# Side-chain recognition between a minibinder and a putative pre-16S rRNA nuclease

A loop isoleucine of the putative pre-16S rRNA nuclease lies against both the first and fourth helices of an 82-residue minibinder. Around it, this target presents a mixture of nonpolar and charged side chains. All structures and binding changes described here are computed, and none is measured in the laboratory.

Target sequence: MLERIIGLDVGDKWLGVALSDPMGIIARPLVVLERRDDFSDSETVIKLVNEYQAGKVVIGLPRLMSGHIGNQAEHVQHFASQVASLTDVPVLFQDERFSTADAQEIMKTNRKKKKAFFKQRDDAVAAAVILQDFLDQNRPAGGFS

Starting binder sequence: PSLAEILIEILMDYLSDPEQIEYRENHLPDDLKKRYKKIYKKVSSEKFDKMTEEEKEELFRELKPWFVEYLKAYARRLRANR

In silico complex, binder last:
Amino acid sequence: MLERIIGLDVGDKWLGVALSDPMGIIARPLVVLERRDDFSDSETVIKLVNEYQAGKVVIGLPRLMSGHIGNQAEHVQHFASQVASLTDVPVLFQDERFSTADAQEIMKTNRKKKKAFFKQRDDAVAAAVILQDFLDQNRPAGGFS
Amino acid sequence: PSLAEILIEILMDYLSDPEQIEYRENHLPDDLKKRYKKIYKKVSSEKFDKMTEEEKEELFRELKPWFVEYLKAYARRLRANR
């Protein structure tokens, strides 16, 4: 059965949402939601699952450079468990490890001030990258590669 | 419409957002910008509707890898600015 997949980038203030096409070939940014609390946010995710008839939810799991689970990843796992408790749709993780170049950028103090509206919309782009990586790693039969 | 056409239209609709135009024009690496211009020329031409299914599939095979790189470049810039 053809099914769309929802991708999530779980941040402290923002929840980035991406959506696949029905064949699971491409991911695109969908929406950014302001975080309230894990339960309310999970209910919102379930509404999106039902609206788009998603067959899976994929959540980015940020790991440390060592590969260990840090505090942020533990918060993401807790949120994912809340979502999983509200739906029969599979909730899966996409492992996120930072490259050496990404690690160097993260270590720098970012003091540039950015427009708030770019920051809000940008979290949906991160969700789309997470989802696209998942789609490419788990290539469905009959799709474009 | 064919699957390739549907997928191309989904991506081009997303890319037509003013926010995406601004990013692409002002922040996208030059090599990705050049690749996009070639793809856009084909998609926006009067000949697009007359392309065979096979021609549209080949165009999507150019567009998808570019779009994945586009998203990754965008995401890296955002993380660097956090």

That isoleucine is target I26. Each design makes one swap in the parent sequence, meaning the best binder so far, and is compared with it.

The swap L3M alters a helix 1 leucine that rests against target M23 and F144. Modeling suggests that the binder retains its affinity, and the parent sequence stands. Methionine keeps both partners while binder L7 gains target M23, so one flexible nonpolar chain seems to substitute for another.

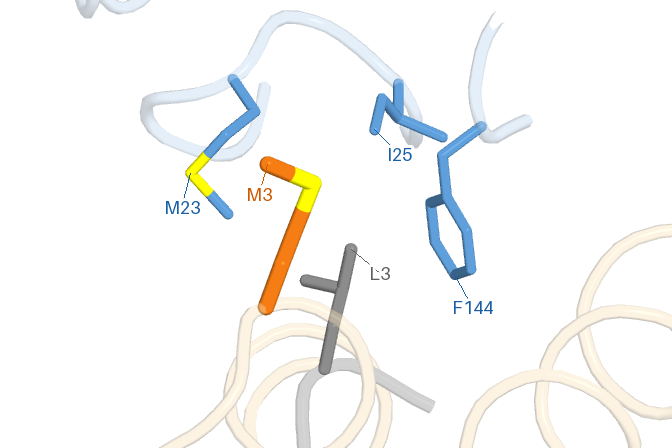
L3M beside target M23, I25 and F144, with the old side chain gray, the new one orange and target residues blue. Each close-up shows one of several predicted models, with close polar atoms joined by dashes; the discussion ignores those that don't recur across predictions.

In helix 4, F67L replaces a phenylalanine that only grazes target A27. The binder ends up with weaker predicted binding, and F67 stays. The variant has no reliable modeled pose. So light a contact hardly explains the loss, though the ring may support the binder's own packing.

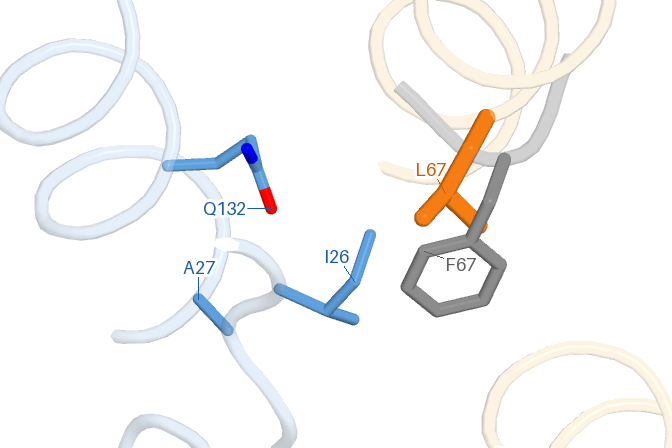
F67L near target I26, A27 and Q132.

A75L enlarges a helix 4 alanine that just reaches target V125 and V129. This design is predicted to outperform the parent sequence by a wide margin, and the swap is carried forward. Leucine settles against target A126, probably filling nonpolar space along the target helix that a methyl group leaves empty.

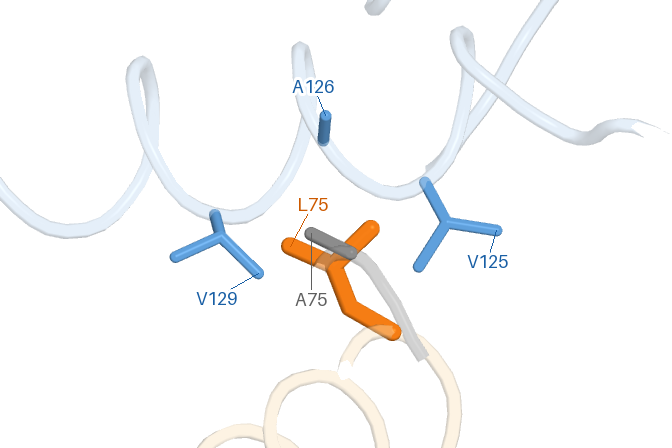
A75L near target V125, A126 and V129.

K64L changes a helix 4 lysine that lies against target I26 and forms a salt bridge with target D136. Modeling indicates a large loss of affinity, so lysine remains. No dependable pose emerges. Leucine is nonpolar like the lysine's stem, but the missing charge pair is the likely cost.

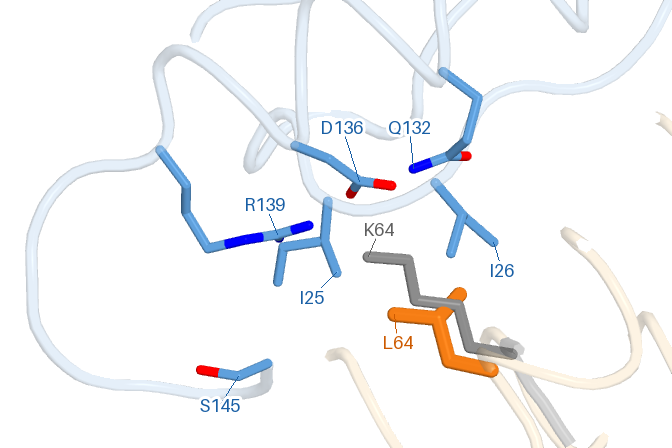
K64L laid onto the parent sequence's pose, near target I26, Q132, D136 and R139.

L71R puts arginine in place of a helix 4 leucine touching target P29 and V125. The binder is expected to bind far worse, and the swap is dropped. It cannot be placed on the target with confidence, plausibly because burying a long, charged side chain in this nonpolar patch is costly.

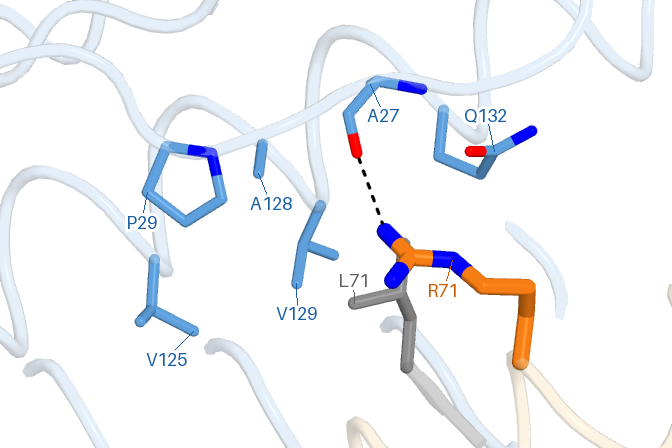
L71R near target P29, V125, A128 and V129.

In helix 1, I10F replaces an isoleucine that contacts target I26. The design surpasses the parent sequence in predicted binding and takes its place. Phenylalanine spans target S20, D21, I26 and R28, with a backbone hydrogen bond to R28. Binder F67 also gains target R28, while binder L7 loses I26. The broad ring appears to cover more of this strand and loop surface.

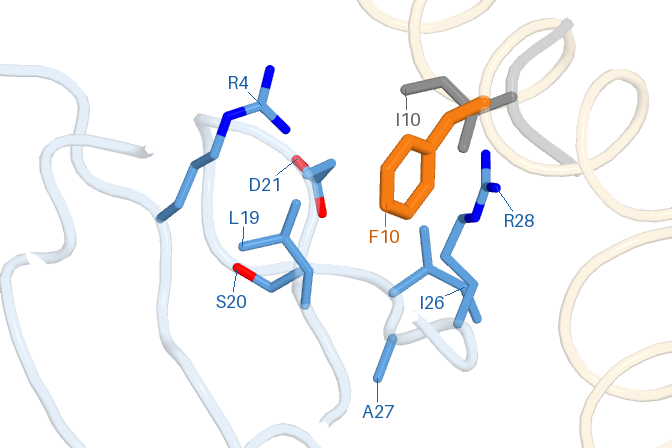
I10F near target S20, D21, I26 and R28.

A73E adds a charge at a helix 4 position with no persistent target contact. Modeling suggests that affinity holds about level, and the parent sequence is unchanged. Glutamate finds no steady partner either, consistent with a position outside the interface.

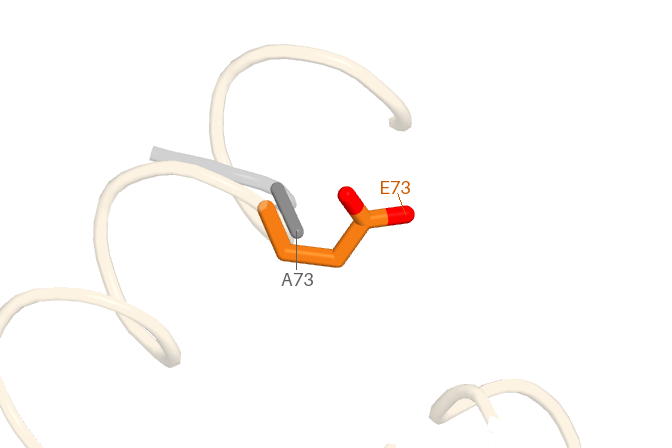
A73E, with no target residue close enough to draw.

Y14Q exchanges a helix 1 tyrosine that lies against target R28 and P29. Predicted binding ends up far weaker, so tyrosine is kept. Glutamine touches P29 but not R28, and binder L71 loses target V125. The ring probably supplies a broad packing surface that also helps seat helix 4.

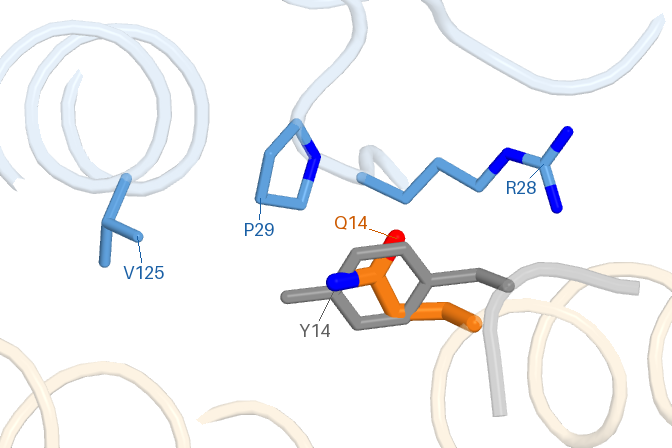
Y14Q near target R28, P29 and V125.

L3P returns to the helix 1 leucine beside target M23 and F144. This binder is predicted to outperform the parent sequence, and the swap is adopted. Proline keeps only M23, but binder I6 now meets target P22 and M23, and binder L7 also reaches M23. Proline is often tolerated in a helix's first turn, and here it may settle the helix against the target loop in a way that leucine and methionine do not.

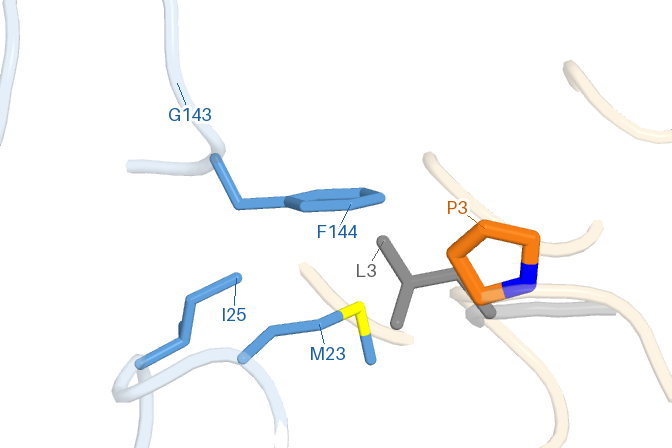
L3P near target M23, I25 and F144.

Y14D places an acid where the binder's tyrosine covers target R28 and P29. Modeling suggests that the binder loses affinity, and Y14 stays. Aspartate keeps R28, gives up P29 and forms a salt bridge with target R121, which also packs and hydrogen-bonds with binder Q20. These additions apparently cannot make up for the lost aromatic packing.

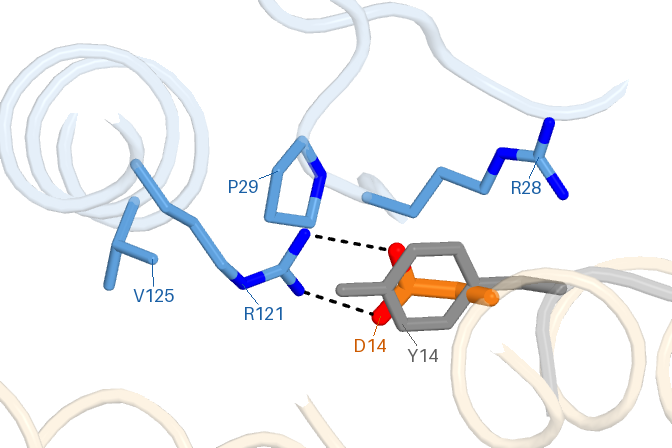
Y14D near target R28, P29 and R121.

Y74F removes the hydroxyl from a helix 4 tyrosine resting on target V125. The binder is expected to bind about as well as before, and the swap is not taken up. The ring still meets V125, which suggests that the hydroxyl is dispensable. A new salt bridge between binder R76 and target D102 brings no evident benefit.

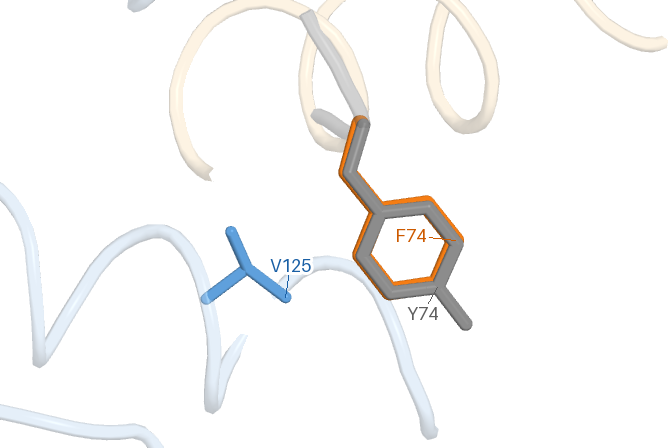
Y74F beside target V125.

D13E lengthens a helix 1 aspartate that pairs with target R28. The design matches the parent sequence in predicted binding, so aspartate remains. Glutamate preserves the salt bridge, presumably because the flexible arginine accommodates either length of acid.

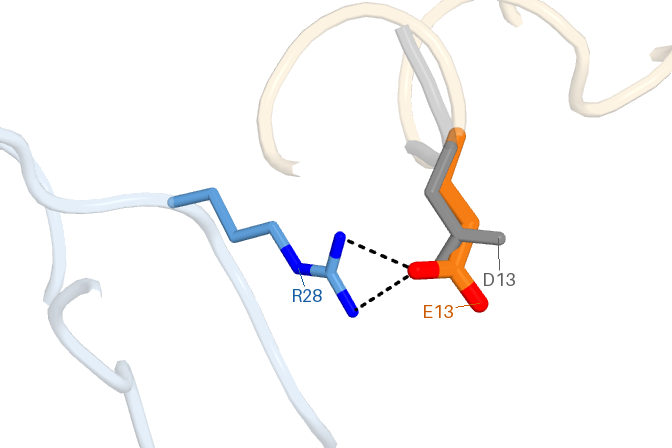
D13E beside target R28.

L71Y substitutes tyrosine for the binder leucine that touches target P29 and V125. Modeling points to a steep fall in affinity, and leucine is retained. Tyrosine contacts target V125, A128 and V129 and hydrogen-bonds to the A128 backbone, but it leaves P29, and binder L75 loses target A126. Like arginine, it may be too large and polar to fit without disturbing its neighbors.

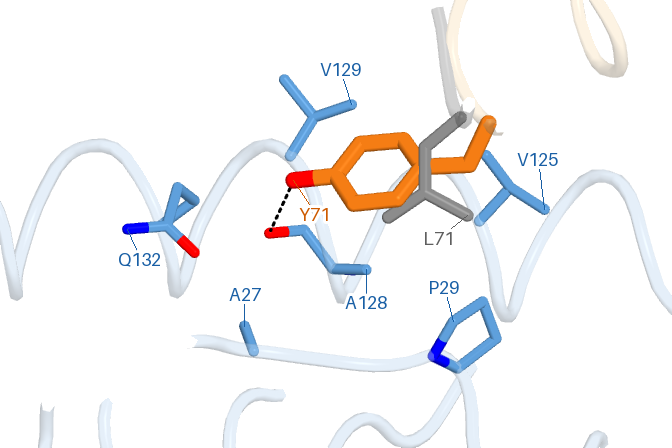
L71Y near target P29, V125, A128 and V129.

F10Y adds a hydroxyl to the helix 1 ring, which in the current parent sequence covers target L19, S20, D21, I26 and R28. Predicted binding ends up about the same, and phenylalanine stays. Tyrosine keeps the backbone hydrogen bond to R28 and adds others to the backbone of L19 and S20, while losing packing with L19 and I26. The gains and losses seem to cancel.

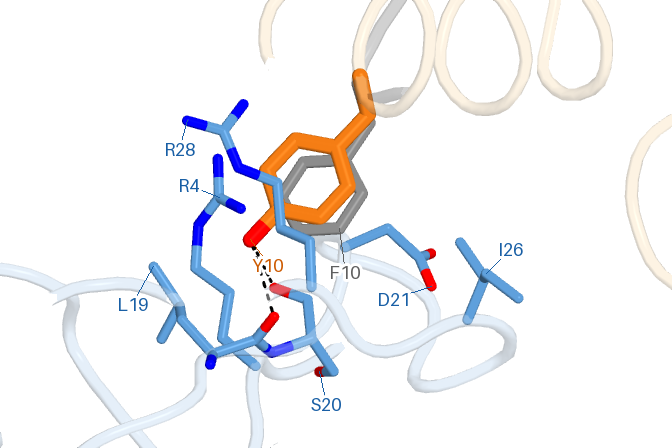
F10Y near target L19, S20, D21, I26 and R28.

R82T changes the binder's terminal arginine, which sits in a loop and forms a salt bridge with target D122. This design is predicted to equal the parent sequence and does not replace it. Threonine merely brushes target K112. The lost bridge may be worth little at a mobile, solvent-exposed chain end.

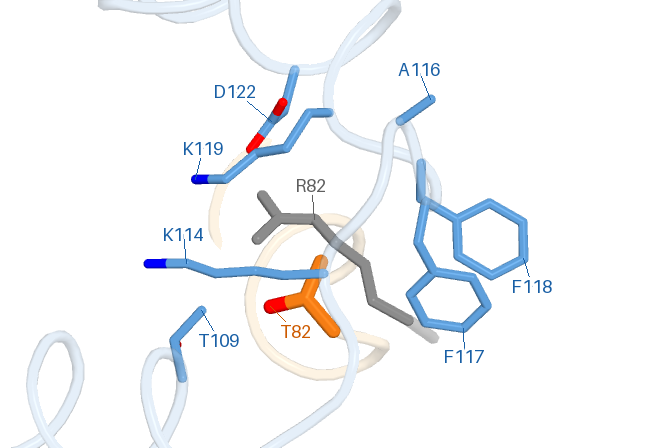
R82T near target T109, K114, K119 and D122.

K37E reverses a charge in helix 3, where the lysine makes no lasting contact with the target. Modeling suggests that affinity is retained, and the parent sequence stands. Glutamate is likewise without a target partner, so the charge here probably matters little to recognition.

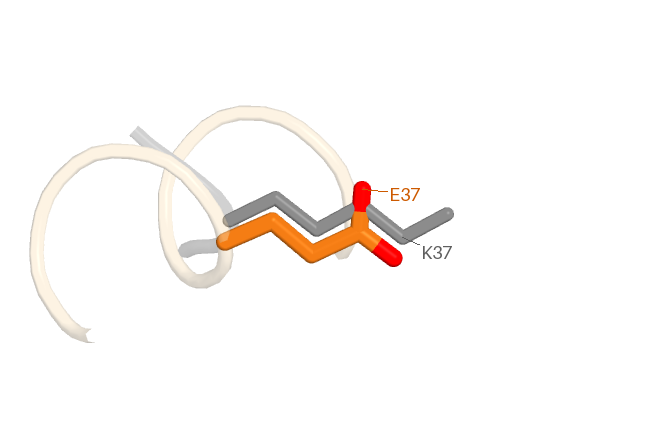
K37E, with no target residue near enough to appear.

F10Q puts an amide in place of the binder ring spanning target L19, S20, D21, I26 and R28. The binder is expected to bind worse, and F10 is kept. Glutamine hydrogen-bonds to target R4 but packs only against D21 and R28. Since tyrosine is tolerated and isoleucine also trails phenylalanine, a broad aromatic face is the likely preference.

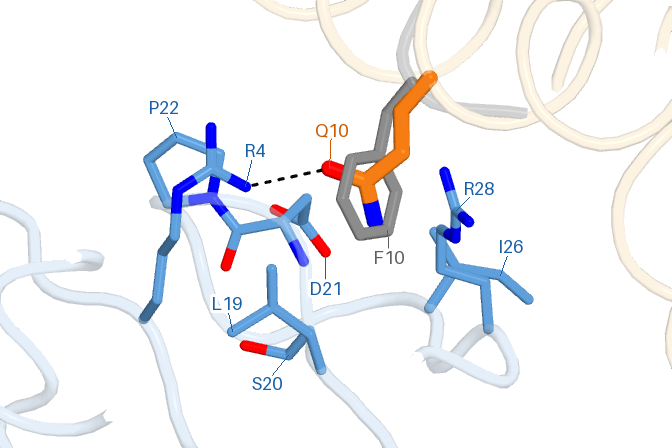
F10Q near target R4, D21, I26 and R28.

R82Y introduces a ring in place of the terminal arginine paired with target D122. The design is on a par with the parent sequence in computed binding, and arginine remains. Tyrosine loses the salt bridge and only skims target K115, again suggesting that the chain end contributes little.

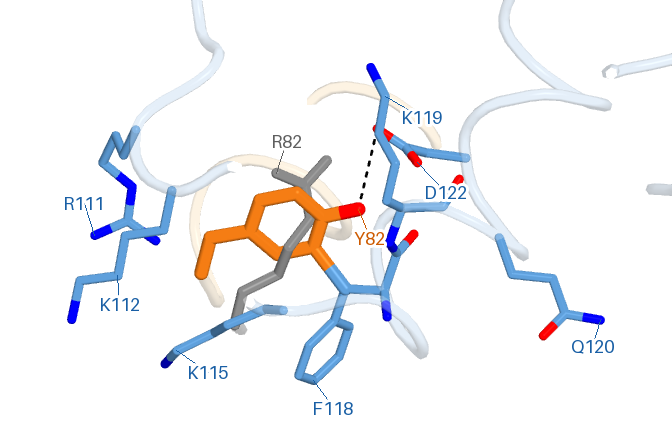
R82Y near target K112, K115, F118 and D122.

The best design overall carries L3P/I10F/A75L. It is predicted to bind far better than the starting binder, and its interface is modeled with confidence.

Final binder sequence: PSPAEILIEFLMDYLSDPEQIEYRENHLPDDLKKRYKKIYKKVSSEKFDKMTEEEKEELFRELKPWFVEYLKAYLRRLRANR

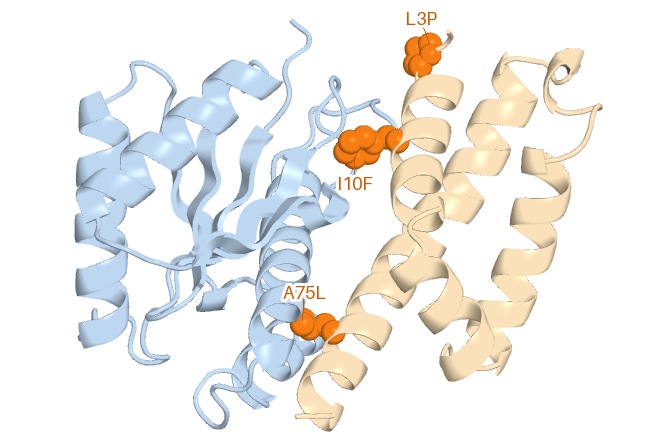
The final complex, with the target pale blue, the binder pale orange and the L3P/I10F/A75L side chains as orange spheres.

The predictions favor a binder that lays helix 1 across the target's strands and loop from L19 to P29, and helix 4 along the target helix from R121 to D136. On helix 1, they favor proline at position 3 beside target M23, phenylalanine or tyrosine at 10, and tyrosine at 14 over target R28 and P29. On helix 4, they favor lysine at 64 opposite target D136, phenylalanine at 67, leucine at 71 against target P29 and V125, and leucine at 75 against target A126.

Binder positions 13, 37, 73, 74 and 82 tolerate the swaps tried, although those at 13 and 74 conserve the acid and the ring. The changes to avoid, by these predictions, are smaller nonaromatic side chains at 10, 14 or 67, a nonpolar replacement for the lysine at 64, and a bulky or charged residue at 71. At positions 10, 14 and 71, new hydrogen bonds or salt bridges give no net gain in modeled binding when they come at the expense of well-fitted packing.